# An antibody Fv against a bacterial Rieske domain-containing protein

The Fv covers a surface of strands and loops on a bacterial Rieske domain-containing protein. Aspartates and glutamates are spread across it, alongside serines, exposed backbone, a cysteine, and a phenylalanine lying near an arginine.

Target sequence: MHATALCPLNDLCNGTIGSAFLENGRRIAIYHVDGNVYATDDRCTHGDASLADEGSLEGHTVECGLHLGAFDVRTGAATSAPCVHAIKTYPVEVRDGQVWLSAEAAACDAT

Starting Fv: VH: QVQLVQSGAEVKKPGASVKVSCKASGYTFINYVINWMRQAPGQGLEWMGWIRVYNGKTTYADKFQGRVTFTLDTSISTAYMELSRLRSDDTAVYYCARSPPFNGPFLYWGQGTLVTVSS VL: DVVMTQSPLSLPVTLGQPASISCRSSQSLVRGRGNRKLHWYLQKPGQSPQLLIYLASNRASGVPDRFSGSGSGTDFTLKISRVEAEDVGVYYCMQTLNGRPTFGQGTKLEIK

All structures here are computed, and every effect on binding is estimated from those models rather than measured. Numbering runs sequentially along each chain, with no antibody scheme. Each mutant is made from the parent, meaning the best design so far, and is compared with it.

At the start, the heavy chain reaches target Asp11, Phe21 and Asp53, while the light chain lies against target Cys13 to Gly15 and Glu54 to Glu58.

## The heavy-chain loops around target Asp11, Phe21 and Asp53

With heavy-chain Arg98Asn + heavy-chain Phe102Arg + light-chain Gly34Leu in place, the target is predicted to be engaged worse than by the parent. In the parent, heavy-chain Arg98 forms a salt bridge with target Asp11, heavy-chain Phe102 rests against target Asp53 and Glu54, and light-chain Gly34 grazes target Ser56 and Glu58. The mutant cannot be placed reliably on the target. A neutral asparagine cannot keep the salt bridge, which is one plausible cost.

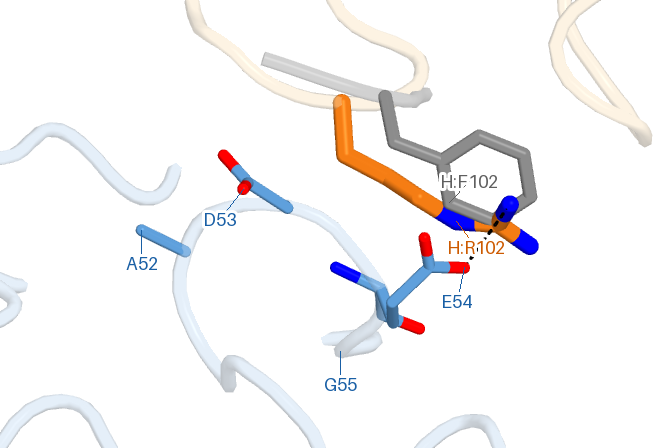
Heavy-chain Phe102Arg beside target Ala52, Asp53, Glu54 and Gly55, with the old side chain in gray, the new one in orange and the target's residues in blue. Only one of the repeated predictions is pictured each time, with dashes for its possible hydrogen bonds; the text counts only contacts that most of the models share.

Benchmarked against the parent, the heavy-chain Asn55Asp mutant ranks higher for predicted binding. Neither side chain at this CDR-H2 position keeps a steady contact with the target. Elsewhere, heavy-chain Asn103 gains a hydrogen bond to the target Asp53 backbone, while heavy-chain Tyr54 loses its hydrogen bond to target Arg27 and some packing on target Asp53 and Glu54 disappears. These shifts do not clearly explain the gain. The mutant becomes the parent.

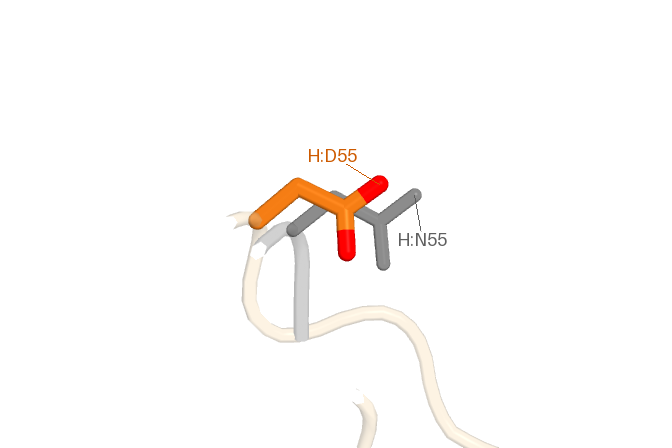
Heavy-chain Asn55Asp, with no target residue near enough to be drawn.

The binder is altered by heavy-chain Arg52Leu + heavy-chain Tyr54Ile, and its modelled grip loosens greatly. In the parent, heavy-chain Arg52 pairs with target Asp53 despite the nearby positive charge of target Arg27, and heavy-chain Tyr54 lies against target Phe21 and Arg27. No trustworthy complex emerges for the mutant. Aliphatic side chains supply neither the charge nor the flat ring, and either loss could matter.

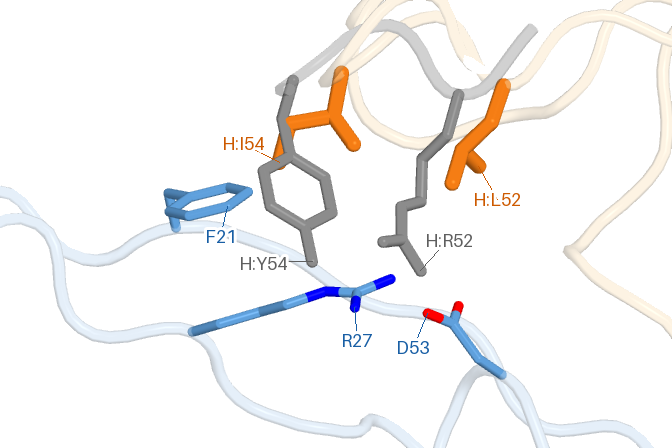
Heavy-chain Arg52Leu + Tyr54Ile with target Phe21, Arg27 and Asp53.

As a result of heavy-chain Pro101Leu + light-chain Arg33Asn, much of the predicted affinity is lost. Heavy-chain Pro101 only brushes target Ile17 and Ala52 in the parent, while light-chain Arg33 leans on target Glu58. The mutant's placement is too uncertain to read. Leucine may be too bulky for this part of CDR-H3, but the pair does not separate the two effects.

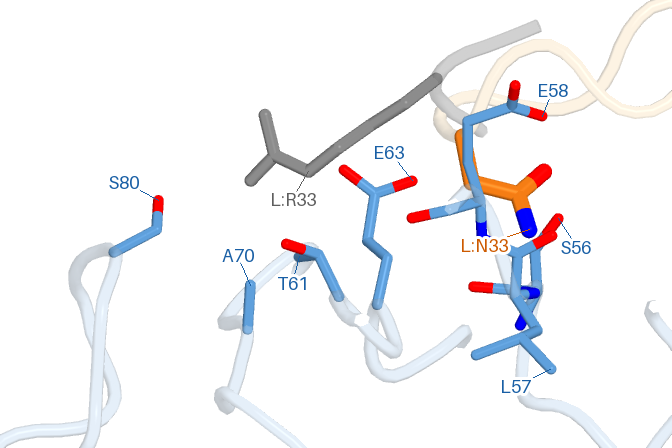
Light-chain Arg33Asn, laid onto the parent's pose, near target Ser56, Glu58, Glu63 and Ser80.

## CDR-H3 and CDR-L2 near target Cys13 and Asn14

With heavy-chain Pro105Leu + light-chain Asn58Lys in place, the models show the target engaged better than by the parent. Heavy-chain Pro105 hardly reaches target Cys13, whereas the leucine settles against it, and heavy-chain Leu107 now does too. Light-chain Lys58 makes a glancing contact with target Asn14, where the asparagine had no steady partner. Better hydrophobic cover of the cysteine is a likely benefit, although neither replacement is tested alone. Both are carried forward.

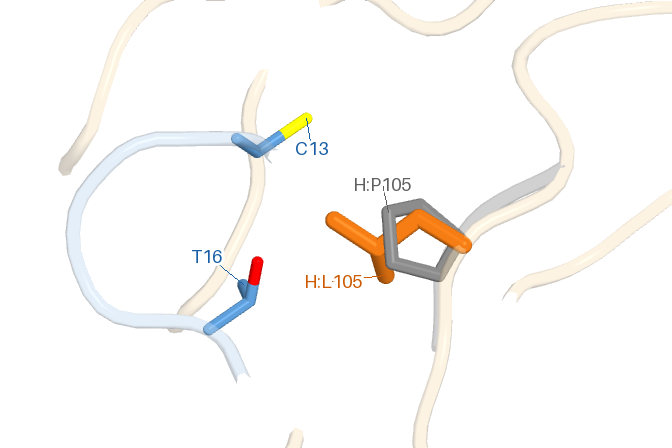
Heavy-chain Pro105Leu with target Cys13 and Thr16.

Set against this new parent, the heavy-chain Asn103Arg + light-chain Lys58Asn mutant ranks far lower for computed binding. Heavy-chain Asn103 hydrogen-bonds to the target Gly55 backbone in this parent, and the arginine bonds to the target Asp53 backbone instead. The light-chain reversion removes the faint contact with target Asn14. Such modest changes do not account for so large a drop.

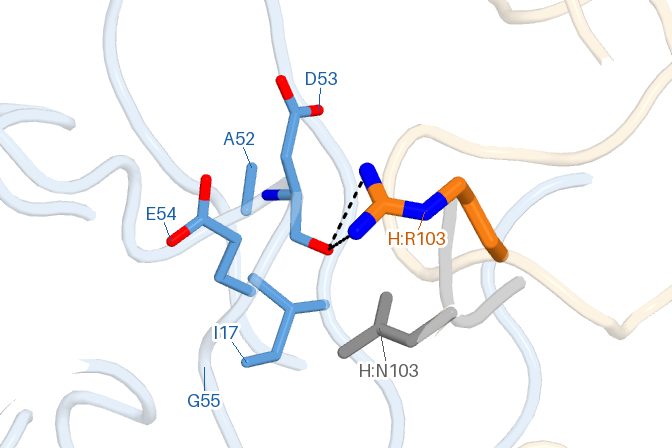
Heavy-chain Asn103Arg with target Ile17 and Ala52 to Gly55.

## CDR-L1 and the heavy-chain loops along target Ala52 to Glu63

The replacements heavy-chain Tyr54Arg + heavy-chain Asn103Pro + light-chain Arg33Leu leave the binder's predicted grip much looser. The parent has the heavy-chain Tyr54 ring on target Phe21 and Arg27, and heavy-chain Asn103 bonded to target Gly55. Its light-chain Arg33 forms a salt bridge with target Glu63 and a hydrogen bond with target Ser80. The mutant has no dependable binding mode. An arginine near target Arg27 could be repelled, and proline has no hydrogen-bond donor, but the cause remains unresolved.

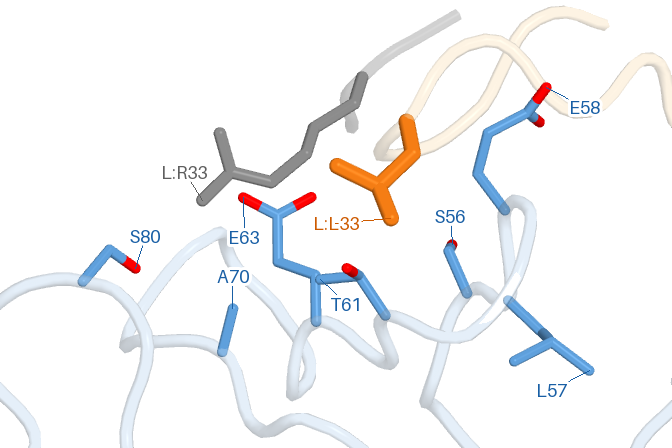
Light-chain Arg33Leu near target Glu58, Thr61, Glu63 and Ser80.

Through heavy-chain Phe102Pro + light-chain Arg33Asn + light-chain Gly34Asn, predicted affinity is gained. Heavy-chain Pro102 sits against target Asp53 as the phenylalanine did, so that contact needs no aromatic ring. Light-chain position 33 gives up target Glu63 and Ser80, but both new asparagines hydrogen-bond through their backbones to target Glu58. Light-chain Arg31 takes over the salt bridge to target Glu63, and heavy-chain Asn103 regains the target Asp53 backbone. CDR-L1 seems to fit the acidic strand better, though credit belongs to the whole set, which is carried forward.

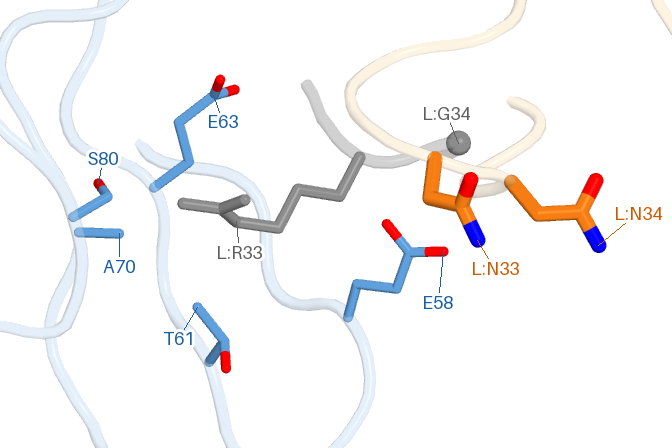
Light-chain Arg33Asn + Gly34Asn with target Glu58, Thr61, Glu63, Ala70 and Ser80.

With heavy-chain Pro101Ser in place, the target is expected to be engaged better than by the parent. The proline presses on target Ala52, whereas the serine only skims target Ala52 and Asp53. Heavy-chain Asn31 gains packing on target Ser19 but loses a hydrogen bond to the target Phe21 backbone, and heavy-chain Tyr32 loses its bond to target Asp11. The contacts offer no clear reason for the gain, although a small, flexible residue may let the loop relax. The serine is kept.

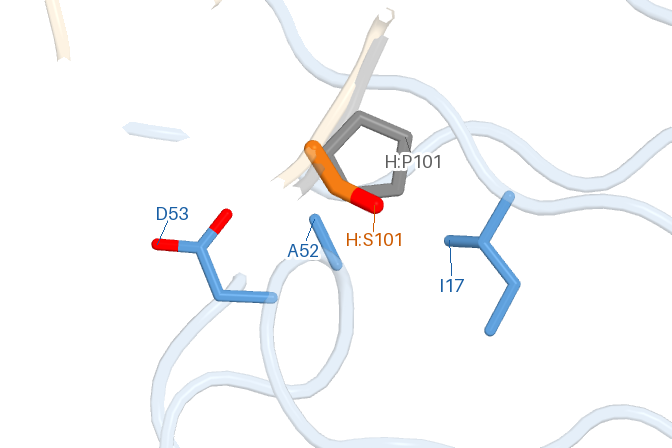
Heavy-chain Pro101Ser with target Ile17, Ala52 and Asp53.

Compared with the parent, the heavy-chain Arg52Asn + light-chain Asn35Asp mutant ranks far lower for modelled binding. At heavy-chain position 52, the salt bridge to target Asp53 becomes a hydrogen bond. Light-chain Asp35 keeps the bond to target Ser56 but loses the one to the target Leu57 backbone, probably because a carboxylate cannot donate as an amide does. The light-chain Arg31 bridge to target Glu63 also goes. Both replacements make the binder more negative, which may suit this acidic surface poorly.

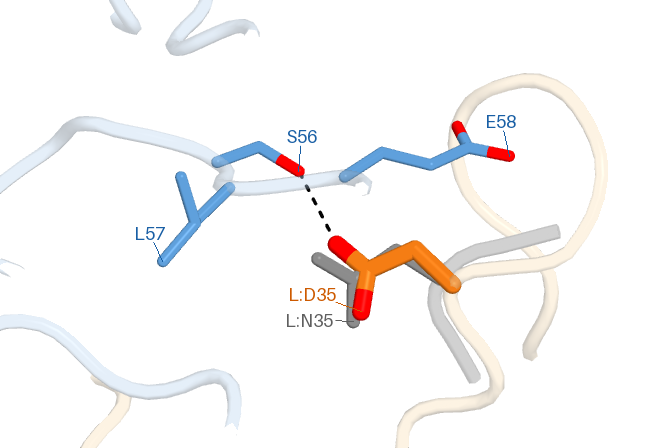
Light-chain Asn35Asp with target Ser56, Leu57 and Glu58.

## The contacts at target Asp11, Phe21 and Glu63

The binder is changed by heavy-chain Tyr32Phe + heavy-chain Leu105Phe, and its computed grip loosens. Heavy-chain Phe32 lies closer against target Asp11 than the tyrosine did, and heavy-chain Phe105 covers target Thr16 as well as Cys13. However, target Asp11 loses its packing with heavy-chain Leu107 and its hydrogen bond with heavy-chain Tyr108. The new packing may come at the expense of more useful neighbouring contacts.

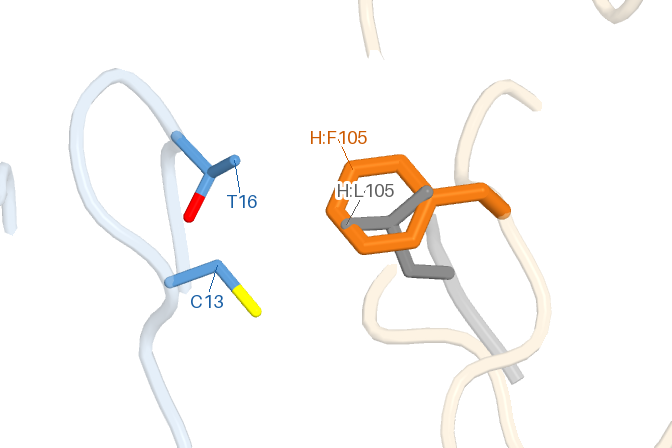
Heavy-chain Leu105Phe with target Cys13 and Thr16.

As a result of heavy-chain Tyr54Phe + heavy-chain Arg98Lys + light-chain Arg31Asn, predicted affinity is lost. Heavy-chain Phe54 still lies on target Phe21 and Arg27, and heavy-chain Lys98 still pairs with target Asp11. Light-chain Asn31 hydrogen-bonds to target Ser56 but cannot keep the salt bridge to target Glu63. That missing charge is a reasonable suspect, although hydrogen bonds from heavy-chain Tyr108 to target Asp11 and from light-chain Asn35 to target Ser56 also vanish.

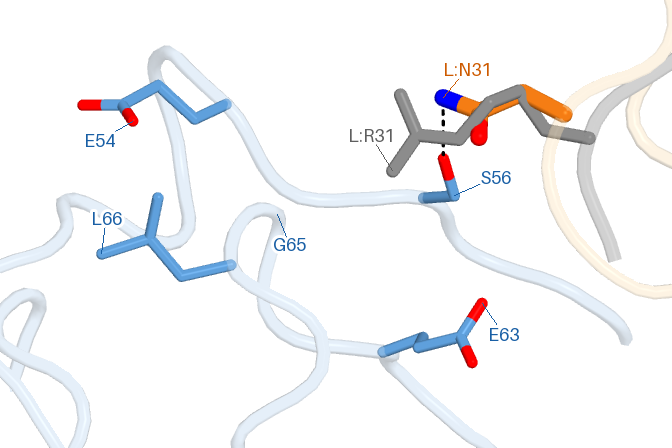
Light-chain Arg31Asn with target Glu54, Ser56, Glu63, Gly65 and Leu66.

With heavy-chain Arg98His + heavy-chain Ser101Thr + light-chain Arg31Tyr in place, modelled engagement is worse than the parent's. Heavy-chain His98 has no steady target contact, and light-chain Tyr31 keeps only the packing on target Ser56, so the salt bridges to target Asp11 and Glu63 are gone. Heavy-chain Thr101 moves against target Ala52, and heavy-chain Tyr32 bonds to target Asp11. These neutral contacts apparently do not make up for the lost charge pairs.

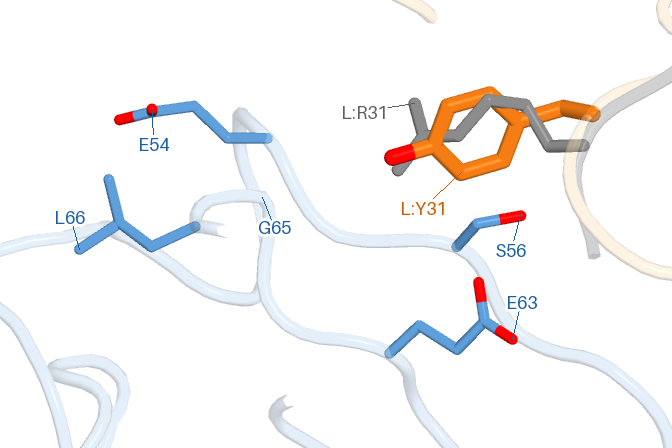
Light-chain Arg31Tyr with target Glu54, Ser56, Glu63, Gly65 and Leu66.

Benchmarked against the parent, the heavy-chain Tyr54Arg + heavy-chain Leu107His mutant ranks far lower for predicted binding. It removes the ring that covers target Phe21 and Arg27 and the leucine that covers target Asp11 and Cys13. The models settle on no credible arrangement, so the new contacts are unknown. Charge repulsion and poorer hydrophobic packing are both possible.

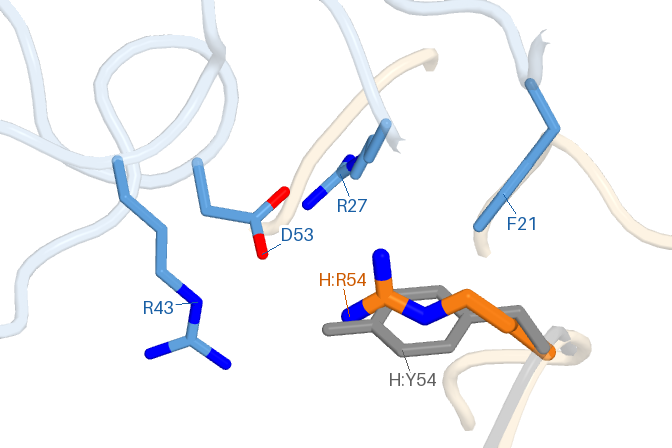
Heavy-chain Tyr54Arg with target Phe21, Arg27, Arg43 and Asp53.

## The interface as a whole

The best design is the parent established by heavy-chain Pro101Ser. It carries heavy-chain Asn55Asp + Pro101Ser + Phe102Pro + Pro105Leu and light-chain Arg33Asn + Gly34Asn + Asn58Lys. It ranks far above the starting Fv for predicted binding, and its interface is modelled with confidence.

Final Fv: VH: QVQLVQSGAEVKKPGASVKVSCKASGYTFINYVINWMRQAPGQGLEWMGWIRVYDGKTTYADKFQGRVTFTLDTSISTAYMELSRLRSDDTAVYYCARSPSPNGLFLYWGQGTLVTVSS VL: DVVMTQSPLSLPVTLGQPASISCRSSQSLVRGNNNRKLHWYLQKPGQSPQLLIYLASKRASGVPDRFSGSGSGTDFTLKISRVEAEDVGVYYCMQTLNGRPTFGQGTKLEIK

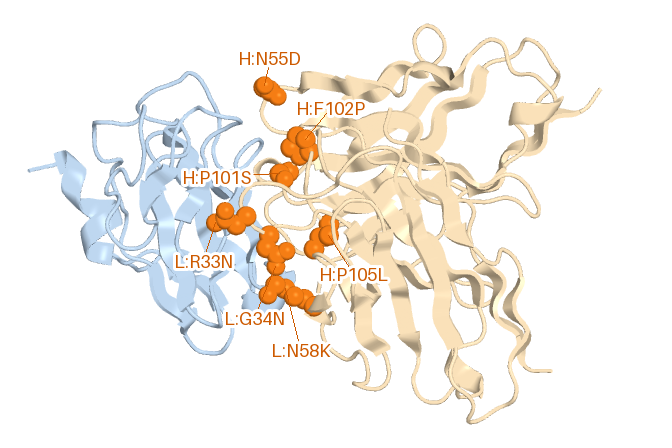
The whole final complex, with the target in pale blue, the binder in pale orange and the side chains that differ from the start as orange spheres.

The predictions favor positive side chains placed directly opposite the target's acids: heavy-chain Arg98 at Asp11, heavy-chain Arg52 at Asp53 and light-chain Arg31 at Glu63. They also favor an aromatic ring at heavy-chain position 54 against target Phe21 and Arg27, and leucines at heavy-chain positions 105 and 107 over target Cys13. Along target Ser56 to Glu58, the preferred design uses neutral hydrogen bonding from asparagines at light-chain positions 33 to 35. All of these preferences are inferred from combined replacements. Only heavy-chain Asp55 and Ser101 are supported by single replacements, and neither makes a substantial contact.

The models disfavor mutants that remove those salt bridges, take the ring from heavy-chain position 54, put leucine or threonine at heavy-chain position 101, or place an acid at light-chain position 35. Positive charge alone is not enough on this acidic surface: every mutant with a new arginine at heavy-chain position 54, 102 or 103 is predicted to bind less well than its parent.